The starting design is an 89-residue minibinder that sets its first two helices against a universal stress protein from Actinomycetota. All the structures and binding effects here are computed predictions, not measurements.

Target: MAAKAKILVVANRTAESPELLEALRTRTIRGPCEFTLLIPATPHGLAWAGDMHAGASEAEGHRKAFVDQLRNEGLDVHDVKVGDGDPLAAIQDECHFSDYDELIVSTLPLHVSKWLRVDLPRKARAATGLPVDHVVASESSALNT

Starting binder: PPSGRIVHIEVSRARFIRLYDYGREIREKLERAKDSPEERERLIREARDKIETYFALNKQYLSPDEVDRLTESFLNGDFSGVEVRFTDN

Structure prediction before any mutation:
């Protein structure tokens, strides 16, 4: 009897990117898993995540719609959460309160990604002890609004 | 007379939201365990330990009474005895 892997997916502006969606679909094919998306609340992140961080009630509707959209695309999504603006702190906080088996860190390419320039994937692996899969999205696909 | 003691905590808004969500998760488990006093006590001890450890890891050392009151606040959703200073303003 195989238990579902609990996977924490850390993304900011790339949360809705096709590269991330494909990575999640690929992981789903490899075995039973459930995803929790963690979006650190940064000034330059997803607009609705910033609105949730500021307490706007309309942003909760966006979060629920996003969860439903991912589920309709065949992904087993447990939740989408907004975390601390510092992505490493957000990861550590979430892993403190919930148990996870794997991390997926989604970033923009090196030349524009602050997360990648501070080596977030390696730091997250060191801080949590969890295997980390790093997904790179194109700048144009993450910013196409 | 009403207690004059206020538990003071410092967190970002996102961290407060995560703690609030954690409290809600435990409240839901407590409701499912309403017929098991042993499981309810275990859940409350677990929540207390998680909250205390979280603040200690963030260098906010709360007294045992402050941890008890803060835990109760998160489990009840009643923050009248808690003053929150948001660090991201």
């Amino acid at each position: 009897m195989a238990a579902k892997a609990k996977i924490l997916v850390v993304a900011n502006r790339t949360a809705e990117s096709p590269e991330l969606l494909e990575a999640l679909r690929t992981r789903t094919i490899r075995g039973p898993c459930e995803f929790t998306l963690l979006i650190p609340a940064t000034p330059h992140g997803l607009a609705w995540a910033g609105d949730m961080h500021a307490g706007a009630s309309e942003a909760e509707g966006h979060r629920k719609a996003f969860v439903d959209q991912l589920r309709n695309e065949g992904l087993d999504v447990h939740d989408v959460k907004v975390g601390d603006g510092d992505p490493l702190a957000a990861i550590q906080d979430e892993c403190h309160f919930s148990d996870y088996d794997e991390l997926i860190v989604s970033t923009l390419p090196l030349h524009v990604s602050k997360w990648l320039r501070v080596d977030l994937p390696r730091k997250a692996r060191a801080a949590t002890g969890l295997p980390v899969d790093h997904v790179v999205a194109s700048e144009s696909s993450a910013l196409n609004t | 007379p009403p207690s004059g003691r206020i538990v003071h905590i410092e967190v970002s808004r996102a961290r407060f939201i995560r703690l609030y969500d954690y409290g809600r998760e435990i409240r839901e488990k407590l409701e499912r365990a309403k017929d098991s006093p042993e499981e309810r006590e275990r859940l409350i001890r677990e929540a207390r330990d998680k909250i205390e450890t979280y603040f200690a890891l963030n260098k906010q050392y709360l007294s045992p009474d402050e941890v008890d009151r803060l835990t109760e606040s998160f489990l009840n959703g009643d923050f009248s005895g808690v003053e929150v200073r948001f660090t991201d303003n």

The binder's first helix faces the target's G83, D84, D93, E94 and F97, while its second rests against D93, H96 and F97. Each trial modifies the best design so far, the baseline. Substitutions are always in the binder, and the residues they contact belong to the target.

Trial 1 substitutes R to I at position 18 and K to W at position 50. R18, on the first helix, salt-bridges E94, hydrogen-bonds to S98 and lies against F97, near the like charge of K81. K50, on the second, makes backbone hydrogen bonds with H96. The variant is predicted to bind far less strongly than the baseline. No reliable pose emerges. Isoleucine cannot supply a salt bridge, though either substitution could be responsible.

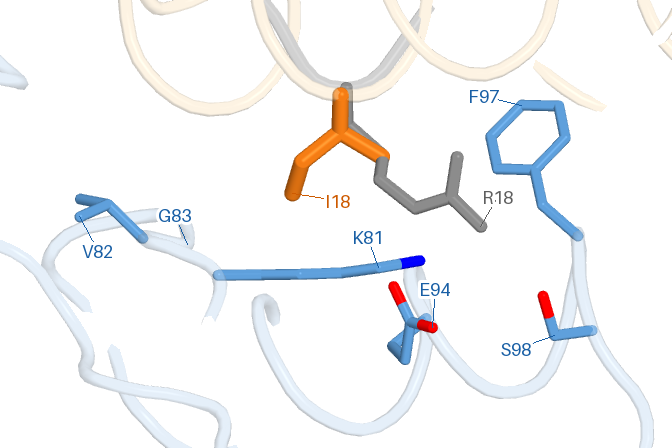
R to I at position 18, laid onto the earlier pose near K81, E94 and F97, with the old side chain gray, the new one orange and target residues blue. Here and below, any dashes link polar atoms that lie close in one sampled model; the discussion ignores those that don't recur across predictions.

Trial 2 changes the second helix: Y to F at position 54 and L to S at position 57. Y54 hydrogen-bonds to D93 and packs against D93, H96 and F97, while L57 only grazes H96. This looks like a worse binder in the prediction. Its placement is uncertain, and the missing tyrosine hydroxyl is one possible cause.

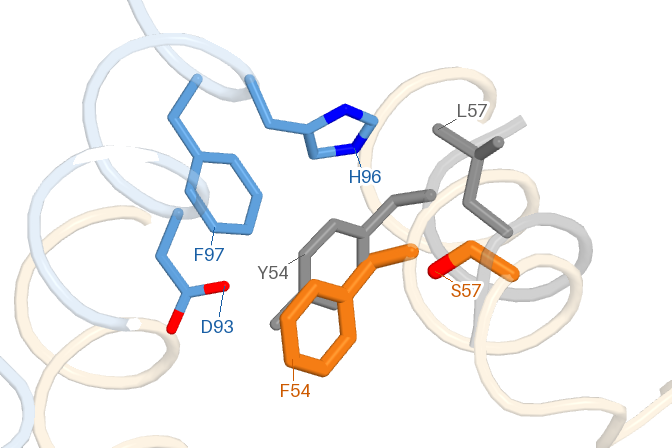
Y to F at position 54 and L to S at position 57, with D93, H96 and F97.

Trial 3 makes S to T at position 12 and I to F at position 51. S12, in a loop, hydrogen-bonds to D84, and I51, on the second helix, has no lasting contact. The computed outcome is a gain, and both substitutions enter the baseline. T12 keeps a hydroxyl and the bond, F51 makes no stable contact, and Y54 loses its bond to D93. The contacts don't explain the improvement.

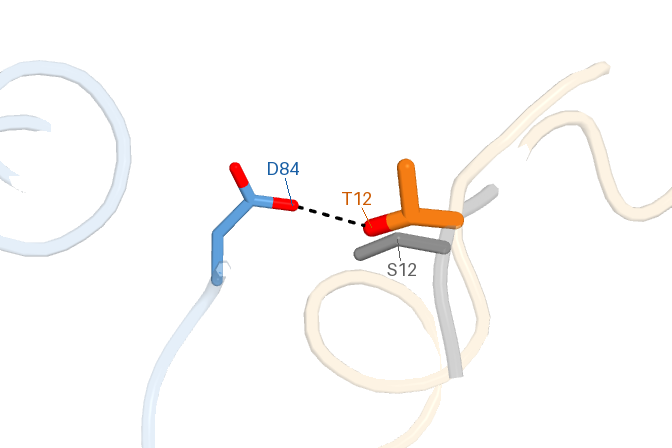
S to T at position 12, with D84.

Trial 4 changes the first helix: R to E at position 13 and R to L at position 15. R13 brushes H53, while R15 rests on D84 and salt-bridges D93. Predicted binding is much weaker than the baseline's. The model finds no dependable pose. Trading two positive charges for an acid and a hydrocarbon probably suits this acidic patch poorly.

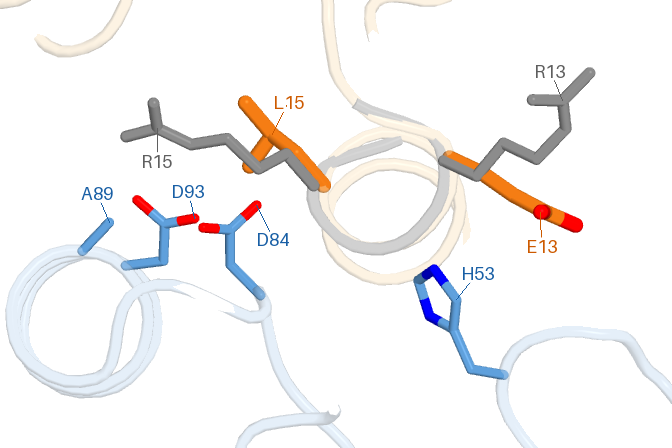
R to E at position 13 and R to L at position 15, laid onto the earlier pose near H53, D84 and D93.

Trial 5 makes Y to K at position 22 and Y to W at position 54. Y22, on the first helix, packs against F97, and Y54 against D93, H96 and F97. The modelled variant looks like a far worse binder. K22 reaches F97 and bonds to its backbone, while W54 keeps the packing and bonds to D93. But the binder shifts, bringing F51 onto F97 and costing R18 its bond to S98 and K50 its packing on H96. The new shapes may fit poorly despite their hydrogen bonds.

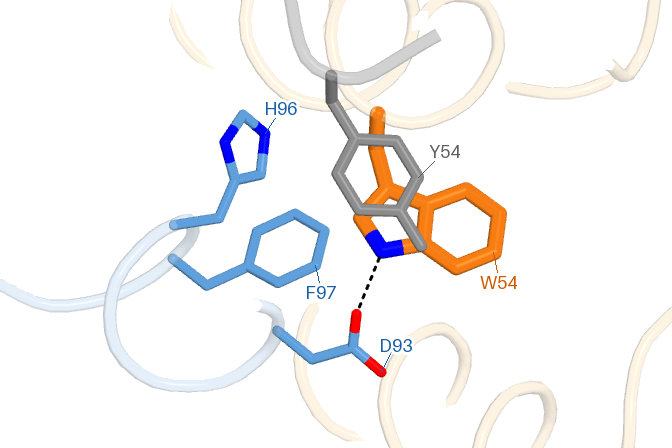
Y to W at position 54, with D93, H96 and F97.

Trial 6 takes the same two tyrosines, both touching F97, and substitutes Y to F at positions 22 and 54. The predicted result is a loss. Both rings still meet F97, but F54 no longer touches D93 and the pose moves, suggesting that at least one hydroxyl helps seat the binder.

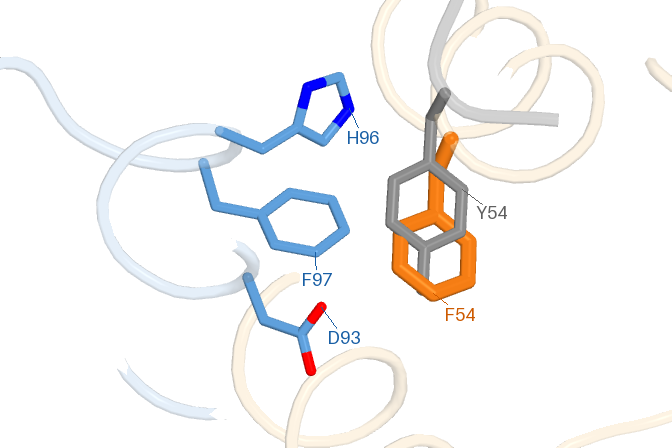
Y to F at position 54, with D93, H96 and F97.

Trial 7 combines I to L at position 17, D to E at position 21 and L to K at position 57. I17 grazes H53, and the other two have no steady partner. The variant is expected to bind more strongly, and all three are carried forward. L17 still skims H53. The longer E21, on the first helix, salt-bridges K81 despite nearby D79, and K57 packs against and hydrogen-bonds to H96. Y54 regains its bond to D93, while K50 and T53 stop packing on H96. The added polar contacts plausibly help, but the credit can't be divided.

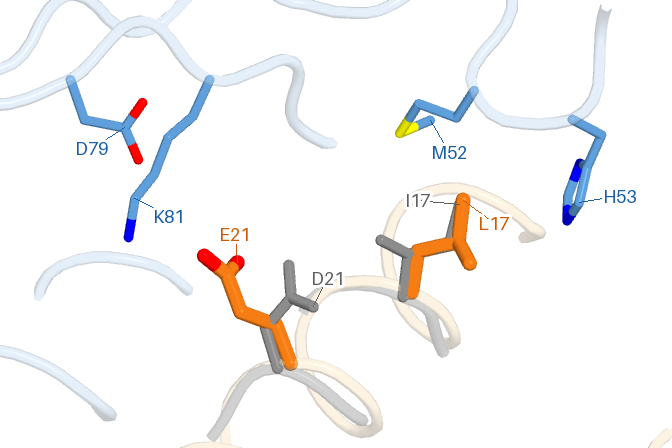
D to E at position 21 and I to L at position 17, with H53, D79 and K81.

Trial 8 makes A to L at position 14 and E to D at position 72. A14, on the first helix, sits against G83, and E72, on the third, has no steady contact. This looks like a better binder in the model and becomes the baseline. L14 spans H53, G83 and D84, while D72 gains no partner. Leucine probably fills space that alanine leaves open, although it isn't tested alone.

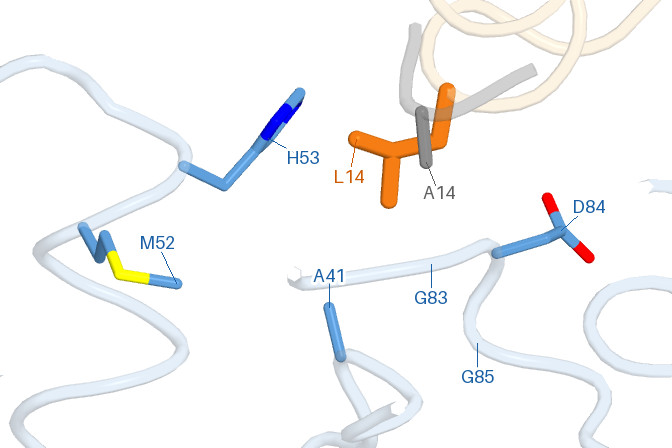
A to L at position 14, with H53, G83 and D84.

Trial 9 substitutes Y to F at position 54 alone. The tyrosine bonds to D93 and packs against D93, H96 and F97. The computed outcome is a large loss. F54 keeps H96 and F97 but lets go of D93. K57 also loses its bond to H96, though the binder's T53 now packs there. Since only the hydroxyl is removed, it appears important for joining the aromatic patch to the neighboring acid.

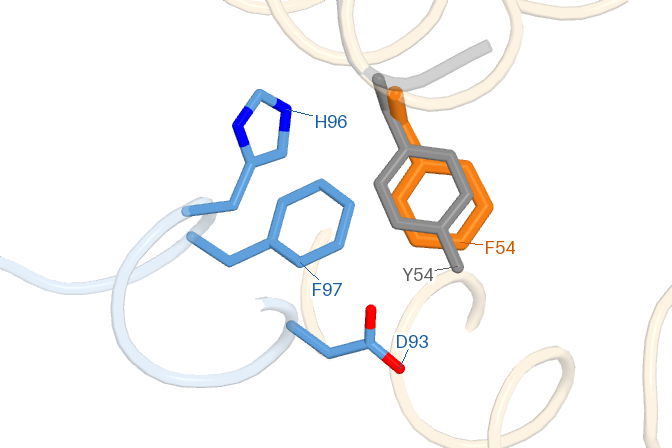
Y to F at position 54, with D93, H96 and F97.

Trial 10 is R to S at position 15. The arginine lies along D84, A89 and D93 and salt-bridges D93. The variant is predicted to bind far more weakly. Serine manages a hydrogen bond to D93, which apparently cannot replace arginine's charge and long packing surface.

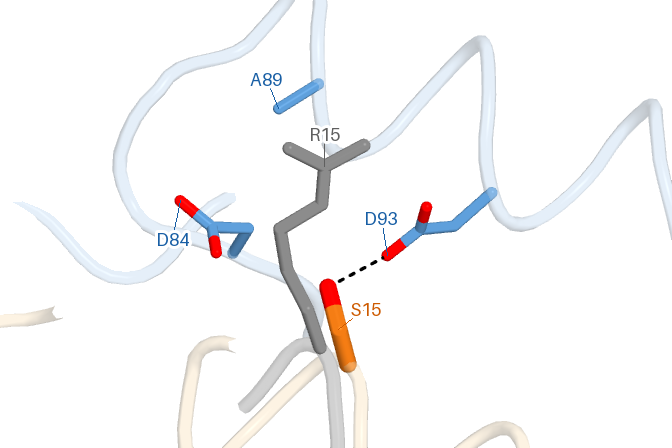
R to S at position 15, with D84, A89 and D93.

Trial 11 makes L to I at position 17 and R to Q at position 18. L17 has no consistent contact, while R18 engages E94, F97 and S98. The prediction shows a much worse binder, with no trustworthy pose. Neutral glutamine cannot salt-bridge E94, and it is the likelier cause because isoleucine occupied position 17 in earlier baselines.

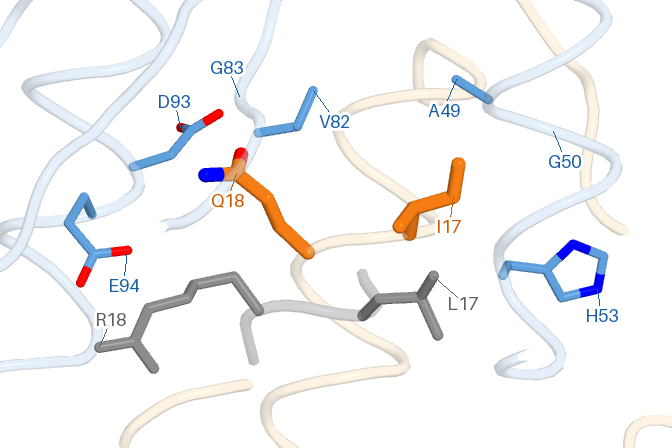
R to Q at position 18 and L to I at position 17, with H53, D93 and E94.

Trial 12 makes L to N at position 14 and R to Y at position 18. L14 covers H53, G83 and D84, and R18 holds E94, F97 and S98. The modelled outcome is a heavy loss. N14 touches only D84. Y18 packs against D93 and F97 and hydrogen-bonds to E94, while L17 picks up H53 and Y54 adds a backbone bond to H96. These additions seem not to repay the lost leucine packing and salt bridge.

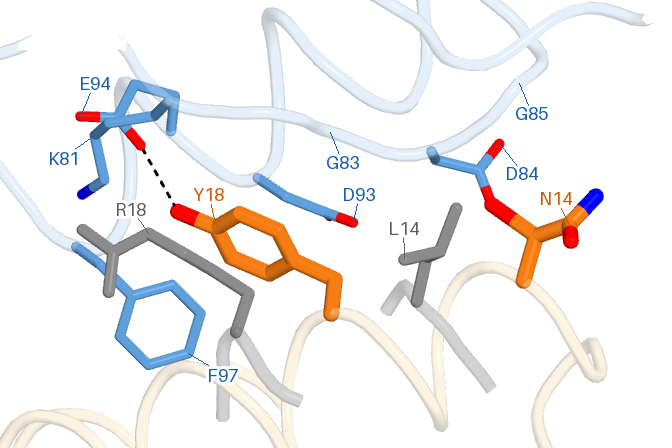
R to Y at position 18 and L to N at position 14, with G83, D84, E94 and F97.

Trial 13 is L to N at position 17, where the leucine has no steady partner. Predicted binding is stronger, and the substitution joins the baseline. N17 has no steady partner either, so the contacts offer no explanation. A polar side chain may simply suit an exposed position.

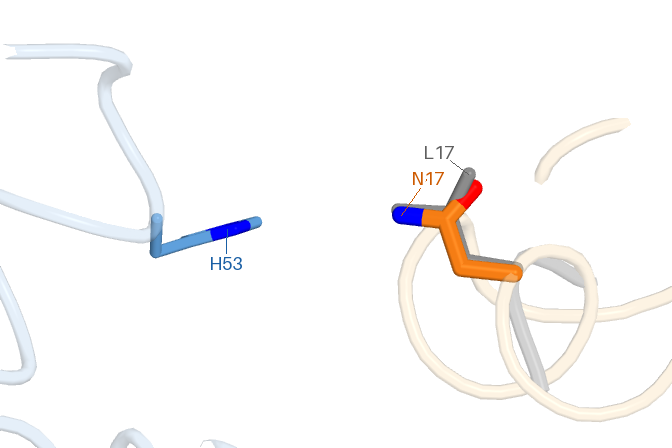
L to N at position 17, with H53.

Trial 14 makes R to Y at position 15 and R to K at position 18, replacing the salt-bridge partners of D93 and E94, respectively. The variant looks like a far worse binder in the calculation. It has no convincing pose. Lysine keeps the charge at 18, but with position 15 also changed, this doesn't show whether it could stand in for arginine.

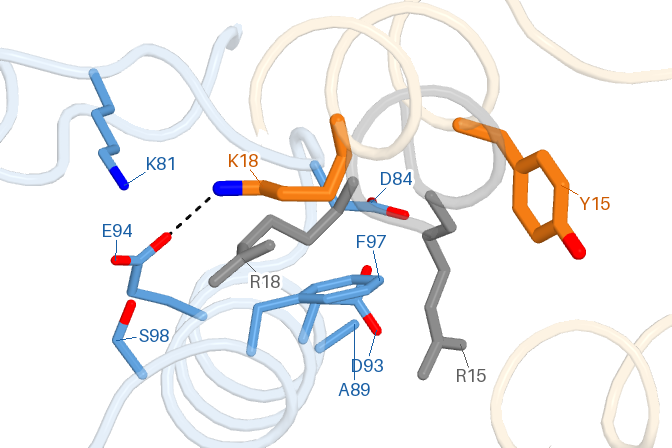
R to K at position 18 and R to Y at position 15, with D84, D93, E94 and F97.

Trial 15 combines L to G at position 14, R to I at position 15 and L to Q at position 19, all on the first helix. L14 covers H53, G83 and D84, R15 meets D84, A89 and D93, and L19 rests on F97. The predicted outcome is a large loss. The binder cannot be placed with confidence. Lost packing, lost charge and a helix-loosening glycine could all contribute.

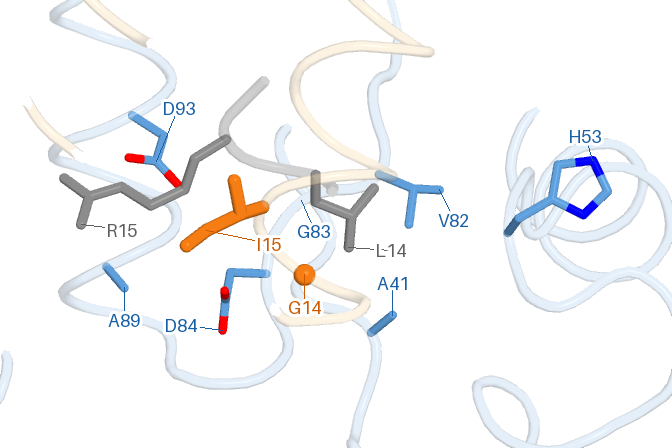
L to G at position 14 and R to I at position 15, with H53, G83, D84 and D93.

Trial 16 is R to T at position 18 alone, replacing the residue that engages E94, F97 and S98. The variant is expected to bind far less strongly. T18 retains only F97. R15 also leaves A89 and E21 loses K81, although the binder's T53 gains a hydrogen bond to H96. Arginine's reach and charge therefore seem to support neighboring contacts as well as its own.

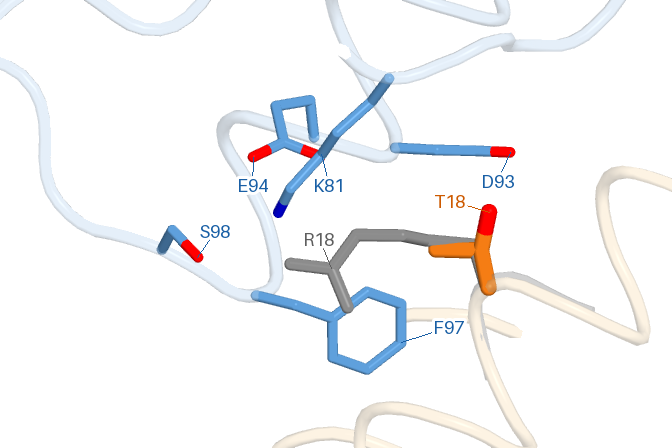
R to T at position 18, with K81, E94, F97 and S98.

The best design is the one from trial 13, predicted to bind far better than the start and modelled with a confident interface. It carries T12, L14, N17, E21, F51, K57 and D72.

Final binder: PPSGRIVHIEVTRLRFNRLYEYGREIREKLERAKDSPEERERLIREARDKFETYFAKNKQYLSPDEVDRLTDSFLNGDFSGVEVRFTDN

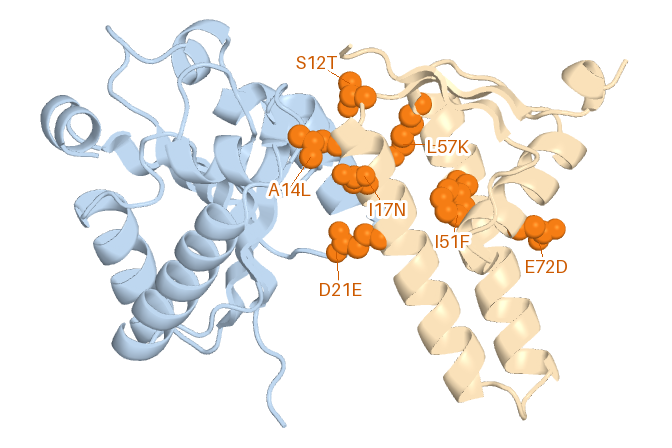
The final complex, with the target pale blue, the binder pale orange and side chains that differ from the start as orange spheres.

Against this target, the predictions favor arginines at binder positions 15 and 18, pairing with the target's D93 and E94, and tyrosine at 54, whose ring meets H96 and F97 while its hydroxyl reaches D93. Single substitutions support all three. The binder's L19, Y22 and K50 complete the packing around F97, with K50 also making backbone bonds to H96.

With less direct evidence, they favor leucine at 14 over the target's H53, G83 and D84, a small hydroxyl-bearing residue at 12 for D84, and glutamate at 21 for K81. Asparagine is preferred to leucine at 17, despite having no steady contact. What they discourage is shortening or neutralizing either key arginine, removing the hydroxyl at 54, or counting on a new hydrogen bond to make up for a lost salt bridge and its packing.